Side-chain swaps in a nanobody against a DUF134 protein

The target is an archaeal DUF134 domain-containing protein, with this sequence: MRIVENLPGSFLFGPLNVPPGRLEFLELGLGQVEALRLCDIEGLTQEEAAERLGISRRTLWTDLKEARSRVARALTEGLGIRIVSNGLEYKKE

The starting nanobody, numbered sequentially rather than by an antibody scheme, is: EVQLVESGGGLVQAGESLRLSCAASGSSGILLLAGWYRQPPGKQREGVAAIILDRIIYYAESVKGRFAISKANAKNTVYLQMNSLRPEDTAVYYCKVLQGRGEYWGQGTQVTVSS

Computed backbone of the complex, before any changes:
């Protein structure tokens, strides 16, 4: 199925001294950003965070592992992070 | 499964105000995004305003300073206050939320602004 939609925007993070057009970006979904906040800032267990997010504990574990890896990679390799509204790519076909 | 119902649309004169409401039901977790989109006649749907992660508020440039988005968590309802309306604000307005891995849309409410 093809979906064409204008989103209300995305958030970009990255080294401030590199123009965004020269950065490679890793993506994080809003659910992954919130998982990081709930677990790594607020200190919730993964079970508690999964309940808050309305997802399975397995999905939370996967999202959190991926999010942590992408943040660490962006920082250590000088990449940007693009935060997207639903964790899914919308593609024009 | 989240279901959304918009209300508050109608026909108004330019310069007047309307307040849209979007009642969400069936939500079982944090609303990662709660926002409003609109589809003007003959155009594609476009983002208007959103509350993201309950902390970040986005407005389209064309509505900044005239529209205000808010959310009443106890009522699970998202609002769009539309002031100083213009004919170009004429559109069907849709509520959207993201919860879990799901994207949910309302049925739409018509807003018509006459000059």
């Amino acid at each position: 199925m093809r979906i064409v939609e204008n989103l209300p925007g995305s958030f970009l993070f990255g080294p401030l001294n590199v123009p965004p057009g020269r950065l490679e970006f890793l993506e994080l979904g809003l659910g992954q950003v919130e998982a990081l906040r709930l677990c790594d800032i607020e200190g919730l267990t993964q079970e508690e965070a999964a309940e808050r997010l309305g997802i399975s504990r397995r999905t939370l574990w996967t999202d959190l592992k991926e999010a942590r890896s992408r943040v660490a990679r962006a920082l250590t390799e000088g990449l940007g992070i693009r935060i997207v509204s639903n964790g899914l790519e919308y593609k024009k076909e | 499964e989240v279901q959304l119902v918009e209300s508050g649309g109608g026909l108004v004169q330019a310069g007047e105000s309307l307040r849209l409401s979007c009642a969400a039901s069936g939500s079982s977790g944090i609303l990662l995004l709660a926002g409003w989109y609109r589809q003007p006649p003959g155009k594609q749907r476009e983002g208007v305003a959103a509350i993201i992660l309950d902390r970040i508020i986005y407005y389209a440039e064309s509505v900044k300073g005239r529209f205000a988005i808010s959310k009443a968590n106890a009522k699970n309802t998202v609002y769009l206050q539309m002031n100083s309306l213009r004919p170009e604000d004429t559109a069907v307005y849709y509520c959207k939320v993201l919860q879990g891995r799901g994207e949910y849309w309302g049925q739409g409410t018509q807003v018509t602004v006459s000059s």

All structures and binding changes here are computed predictions, not laboratory observations.

The first candidate is I52S/Y58F, in the binder's CDR2, where I52 rests against target L30 and Y58 against target P8. Flag on this pair: a predicted loss of affinity relative to the starting design, which remains the baseline. Both contacts survive, but the pose shifts, parting binder I30 from target E34 and binder L98 from target S85. Small, polar serine may be a poor partner for leucine, though the two swaps cannot be judged separately.

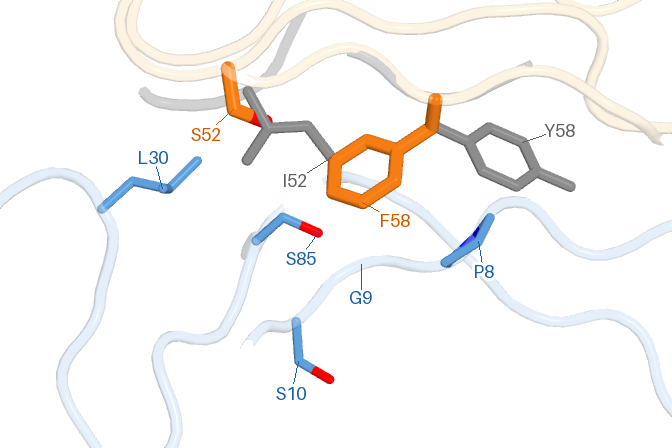
I52S/Y58F near target P8, L30 and S85, with the old binder laid onto the new pose, old side chains gray, new ones orange and target residues blue. Each close-up shows one of several predicted models, with close polar atoms joined by dashes; some don't hold up in repeat predictions, and the text doesn't count them.

Next comes I30V/L33F, in CDR1. Binder I30 lies against target E34 and R52, with a backbone hydrogen bond to R52, while L33 meets target L30. In terms of predicted binding, this is neither a gain nor a loss, so the baseline stands. V30 keeps the hydrogen bond and trades target E34 for L53, and F33 turns to target L88. One set of hydrophobic contacts seems to replace another of similar worth.

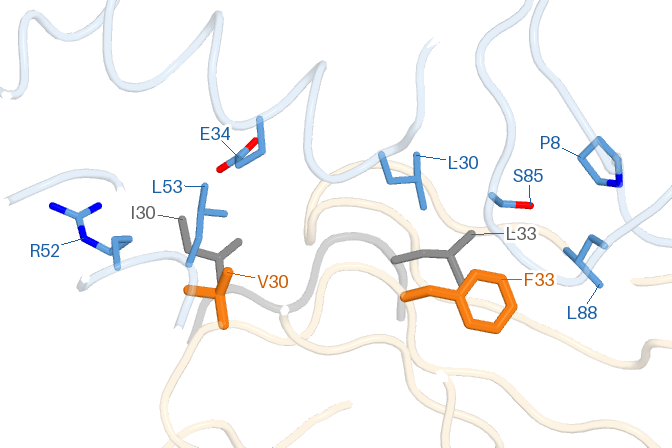
I30V/L33F with target L30, E34, R52, L53 and L88.

R55V/Q99I replaces two polar binder residues. R55, in CDR2, forms a salt bridge with target E34 close to the like-charged R37, and Q99, in CDR3, hydrogen-bonds to the backbone of target L53. Incorporating the pair is expected to reduce affinity, and it is dropped. The pose moves, and neither new residue finds a steady partner. Polar bonds are apparently given up with too little in return.

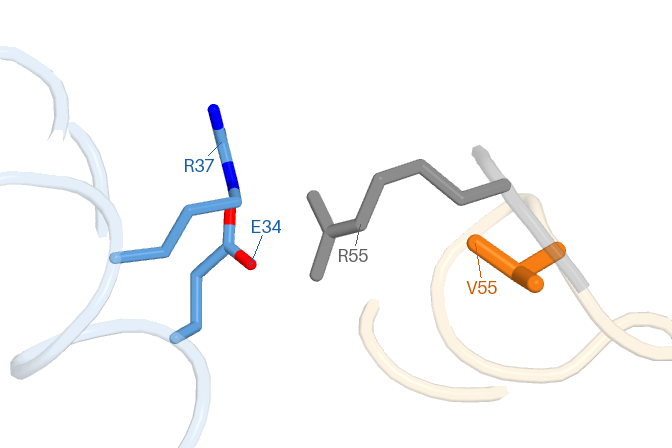
R55V beside target E34 and R37.

L98I/G100R alters CDR3, where L98 sits against target S85 and N86, and G100 only grazes target L53, G54 and I55. The modelled effect on binding is favorable, and this becomes the baseline. I98 merely brushes S85, but R100 lies along I55, hydrogen-bonds to N86 through backbone and takes over a salt bridge to target D63 from binder R101, which now bonds to the backbone of target G54. Arginine plausibly fits because its stem can cover a hydrophobic residue while its tip reaches an acid.

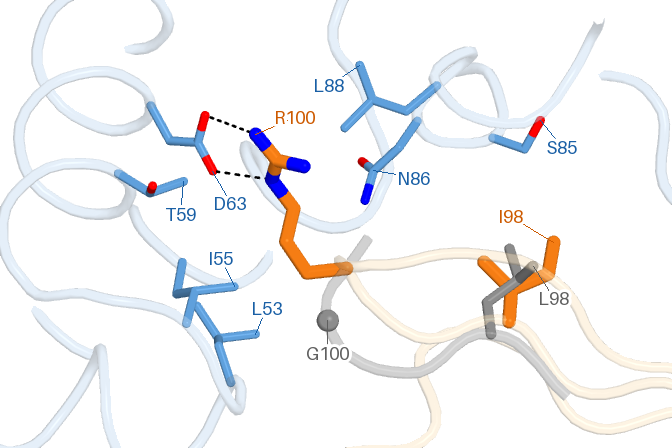
L98I/G100R with target I55, D63, S85 and N86.

Y58M/R100I changes that arginine along with binder Y58, which now touches target L7. The predicted outcome is a large loss of binding, so both swaps are discarded. M58 meets target G9, and I100 contacts target L53 and I55 but loses the links to D63 and N86. The bridge from binder R55 to target E34 also goes. Hydrophobic contact alone seems insufficient at position 100.

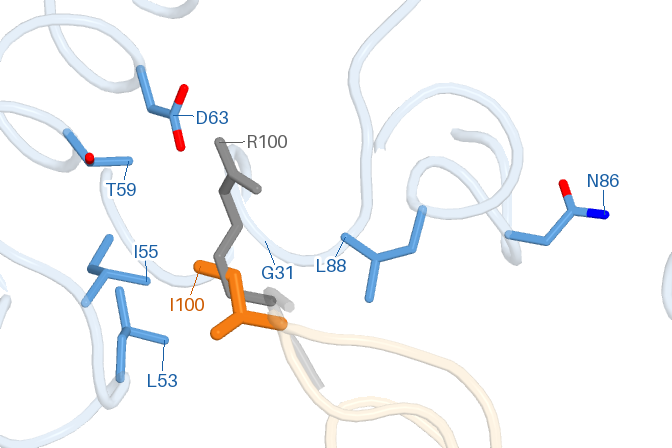
R100I with target L53, I55, D63 and N86.

Y59V/R100H pairs a CDR2 tyrosine that has no steady target contact with the arginine bridging to target D63. Once these swaps are made, the binder is predicted to grip far more loosely than the baseline, which stays. No reliable complex emerges, so there are no new contacts to read. Histidine is shorter and mostly uncharged, which could cost the salt bridge, but Y59V might also disturb the nanobody itself.

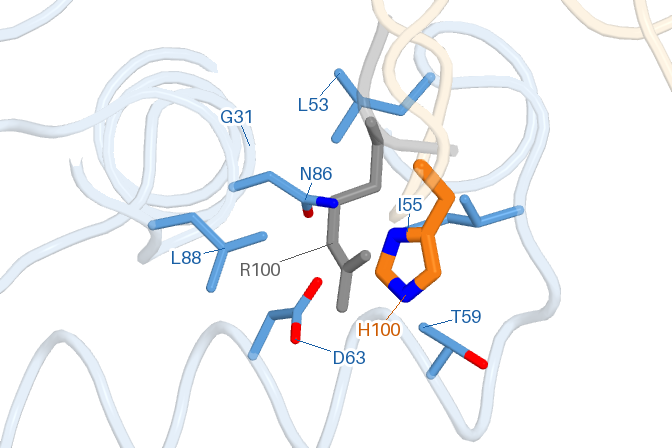
R100H with target I55, D63 and N86.

In I30R/Y58N, the outgoing isoleucine touches target E34 and R52, and the tyrosine touches target L7. Flag on this candidate: lower predicted affinity, so it is set aside. N58 moves to target P8. R30 keeps the backbone bond and gains a salt bridge to E34, but sits near target R37 and R52, while binder R55 loses its own bridge to E34. The new charge probably competes for one acid and is repelled by the surrounding arginines.

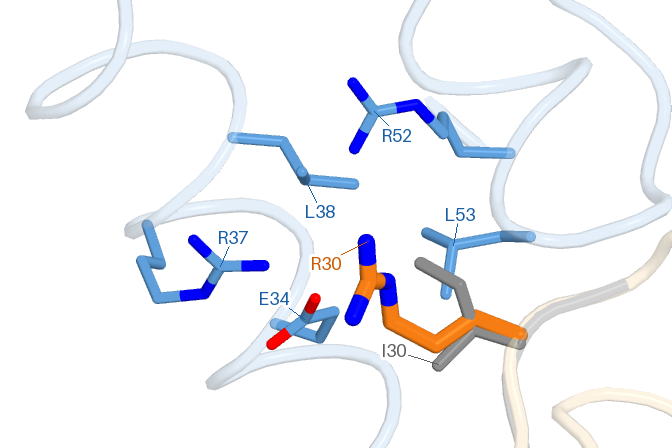
I30R with target E34, R37 and R52.

I30T/L32F returns to CDR1, where I30 holds target E34 and R52, and L32 nestles against the helix at target L30, G31 and E34. In terms of computed binding, it is a long step backward, and neither swap is kept. The model cannot place the binder with confidence. Glycine leaves a shallow hollow on a helix, which may accommodate leucine better than a rigid ring, although the polar threonine could share the blame.

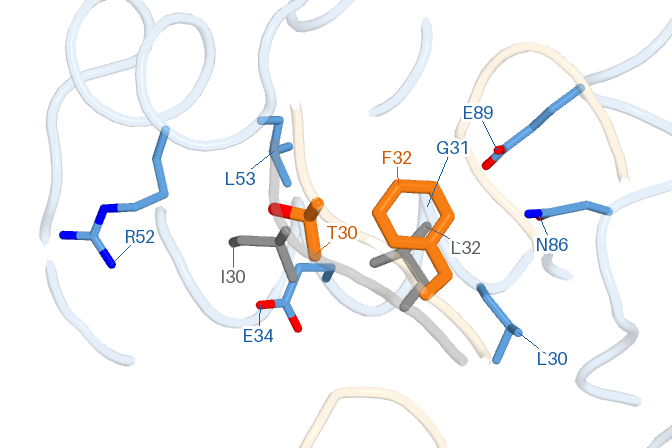
I30T/L32F with target L30, G31, E34 and R52.

L32T/Y58N takes the same leucine off target L30, G31 and E34, and the tyrosine off target L7. Incorporating both is predicted to reduce affinity sharply, leaving the baseline unchanged. Again the placement is uncertain. Threonine is short and polar, and may fail to cover the helix as leucine does.

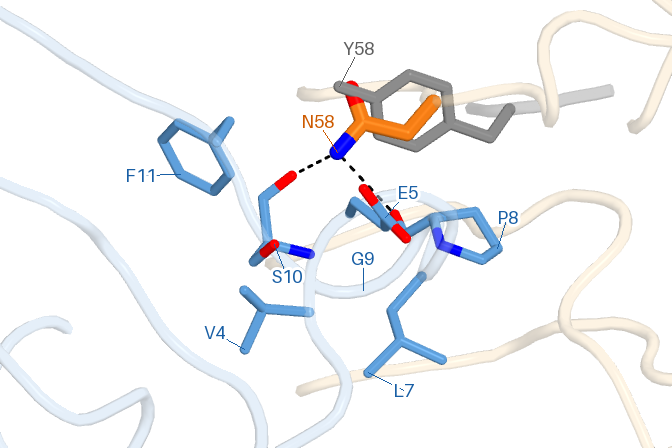
Y58N with target L7, P8 and G9.

L32V/L53F changes two binder leucines on that helix: L32 over target L30, G31 and E34, and L53, in CDR2, against target L30 and V33. The predicted effect is strongly detrimental, and the pair is dropped. No dependable structure results. Since both replacements are hydrophobic, shape probably matters here as well as greasiness.

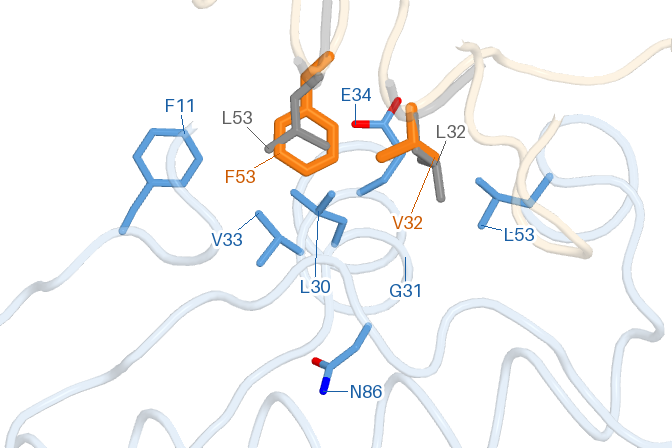
L32V/L53F with target L30, G31, V33 and E34.

I30V/R100T shortens the isoleucine by target E34 and R52 and the arginine that reaches target I55, D63 and N86. The computed outcome is a large loss of binding, and the baseline holds. In a shifted pose, V30 stays on R52, while T100 touches target L53 and I55 and bonds to the L53 backbone, but misses D63. Because I30V appeared earlier in a neutral pair, losing the arginine is the likelier cause.

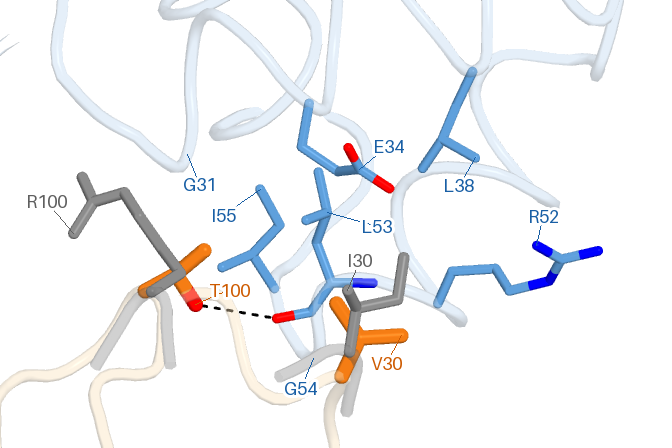
I30V/R100T with target E34, R52, L53 and I55.

L53N/I98T puts polar groups where binder L53 meets target L30 and V33, and where I98 skims target S85. With these in place, the expected grip is far looser, so neither is carried forward. The binder shifts, N53 keeps L30 but loses V33, and T98 just reaches target G87. New contacts around target G87 and L88 do not compensate, perhaps because asparagine is ill suited to the hydrophobic face of the helix.

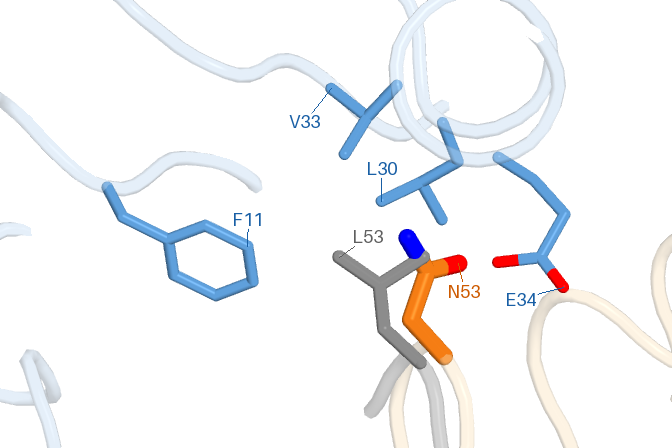
L53N with target L30 and V33.

G29A/I56W enlarges two binder residues. G29, in CDR1, lightly touches target R52, L53 and G54, and I56, in CDR2, leans on target F11. Flag on the pair: a predicted affinity gain, making it the new baseline. A29 settles against L53 and W56 against F11, although binder R55 loses its bridge to target E34. The methyl may fill a gap and steady the loop, and the indole offers a broad aromatic face, but their shares are unknown.

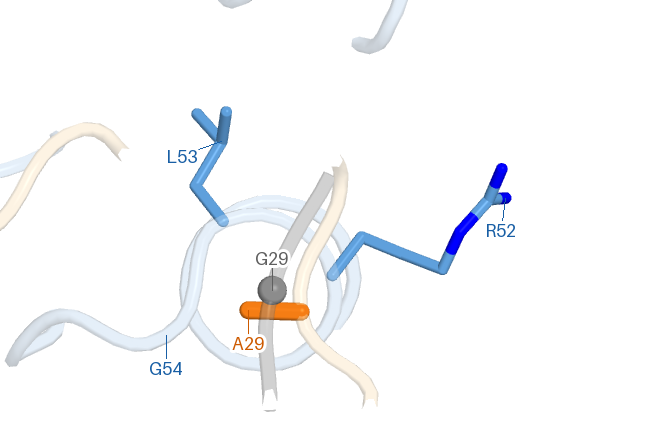
G29A with target R52, L53 and G54.

L33S/E103D involves two marginal contacts: binder L33 with target L30 and S85, and E103, in CDR3, with target L88. In terms of predicted binding, it falls far behind the baseline and is discarded. The new residues also touch only lightly, but the pose changes. CDR2 picks up target M1, R2 and V4, while binder I30 leaves target E34 and L38, and binder I52 leaves target L30. The old residues may have helped position the loops.

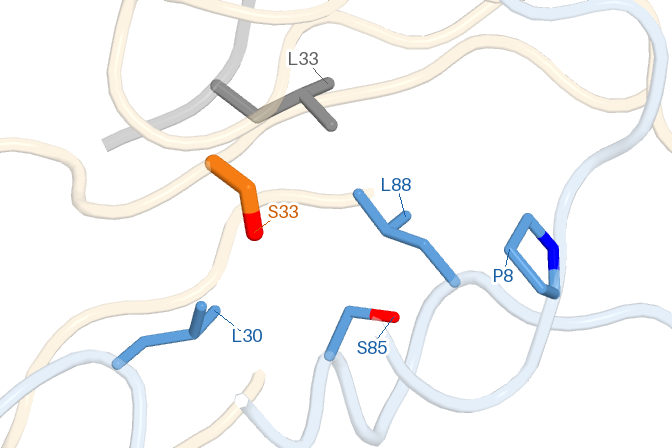
L33S with target L30, S85 and L88.

L32F/L53Y places rings where binder L32 covers target L30, G31 and E34, and binder L53 covers target L30 and V33. Incorporating them is expected to reduce affinity greatly, so the leucines stay. The model finds no trustworthy arrangement. As with the earlier aromatic swaps here, crowding against the helix is a plausible explanation.

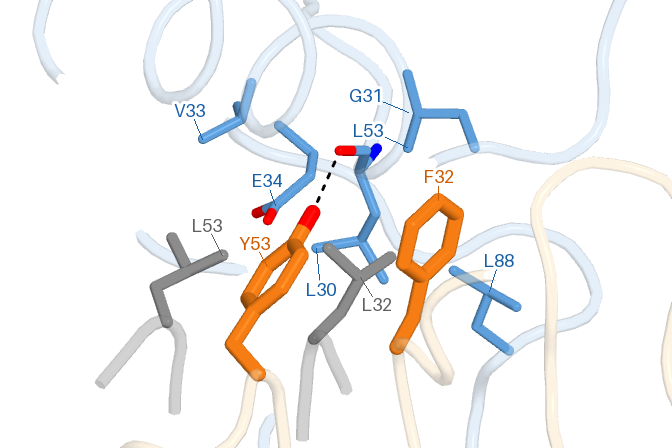
L32F/L53Y with target L30, G31, V33 and E34.

W56I/Y58N removes two CDR2 rings, one on target F11 and the other on target L7 and P8. The modelled effect on binding is neutral, and the baseline is retained. I56 still meets F11, N58 only grazes target G9, and a shift brings binder L32 to target L88. Neither ring seems indispensable, which also cautions against crediting tryptophan alone for the earlier gain.

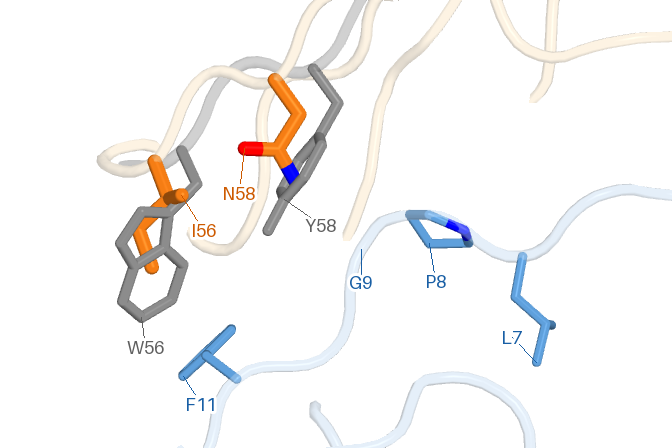
W56I/Y58N with target L7, P8, G9 and F11.

L33F/Y58I changes the leucine that brushes target L30 and S85 and the tyrosine on target L7 and P8. The predicted outcome is a gain in binding, and the candidate becomes the baseline. F33 remains a light contact, and I58 keeps both partners. The pose shifts, however, bringing the binder's framework onto the target's N-terminus: Y37 meets target I3, while R45 meets target M1 and forms a backbone hydrogen bond with target V4. This added surface may explain the gain, though the local contacts do not show which swap brings it about.

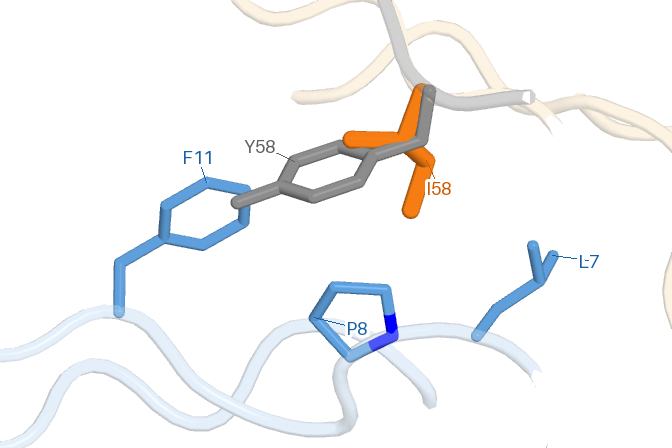
Y58I with target L7, P8 and F11.

I98A/Q99E edits CDR3, where I98 now lies along target N86, G87 and L88, and Q99 just touches L88. Once it is made, the binder is predicted to hold the target more loosely, so it is not kept. Neither new residue has a steady contact, although binder F33 gains L88. Alanine is probably too short to reach this loop, and the added charge finds no partner.

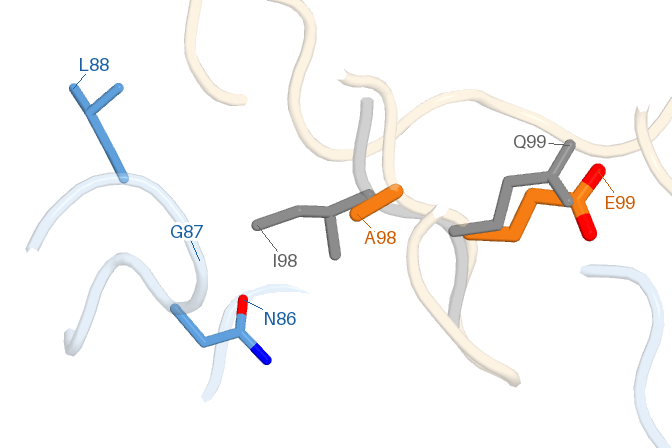
I98A/Q99E with target N86, G87 and L88.

L32S/Q99L swaps the leucine on target L30, G31 and E34 and the glutamine at the edge of target L88. Flag on this candidate: a large predicted affinity loss, so the baseline stays. No convincing pose is found. Every replacement of binder L32 shares this result, which points to that leucine even though it is never changed alone.

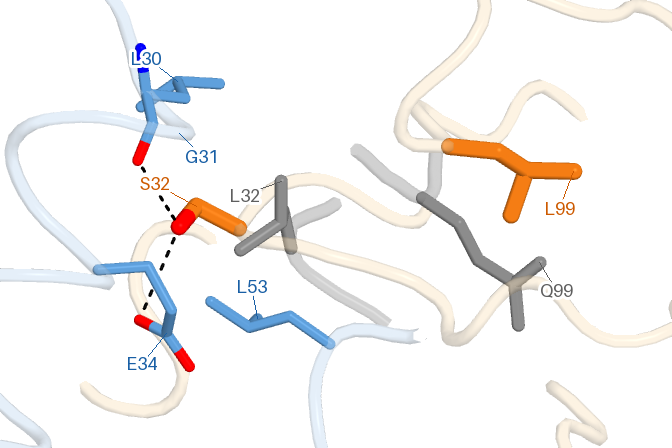
L32S/Q99L with target L30, G31 and E34.

The best design overall carries G29A/L33F/I56W/Y58I/L98I/G100R and is predicted to bind far better than the start, with a confidently modelled interface. Its sequence is: EVQLVESGGGLVQAGESLRLSCAASGSSAILLFAGWYRQPPGKQREGVAAIILDRWIIYAESVKGRFAISKANAKNTVYLQMNSLRPEDTAVYYCKVIQRRGEYWGQGTQVTVSS

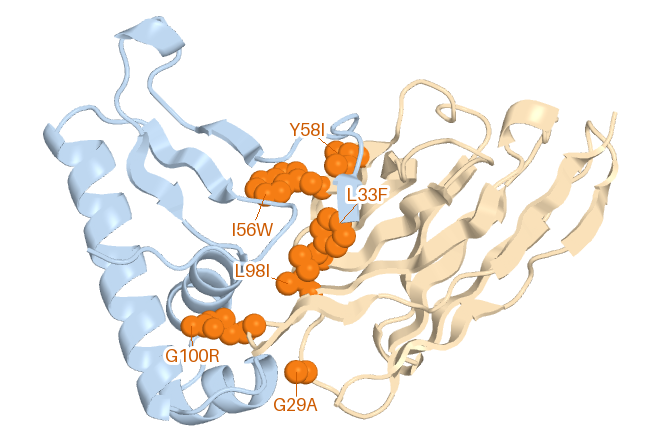
The whole final complex, with the target pale blue, the binder pale orange and side chains that differ from the start shown as orange spheres.

For this target, the predictions favor aliphatic side chains against the helix running from target L30 to L38: leucine at binder 32 and 53, and isoleucine at 30 and 52. In CDR3 they favor isoleucine at 98, along target N86 to L88, and arginine at 100, which in the final model contacts target I55 and Y90 and pairs with target D63. Binder R55 also ends up paired with target E34, though that bridge comes and goes.

Around this core, the predictions favor alanine at binder 29 against target L53, a bulky hydrophobic residue at 33, and hydrophobic contact from 56 to target F11, F13 and I83. Position 58 is more permissive, with isoleucine on target L7 and P8 in a pose that lets the framework engage the target's N-terminus. Since all swaps come in pairs, these preferences are inferences. The predictions argue against rings or polar groups at binder 32 and 53, shortening 32 or 98, serine at 33 or 52, replacing R100, and adding a positive charge at 30 beside the target's arginines.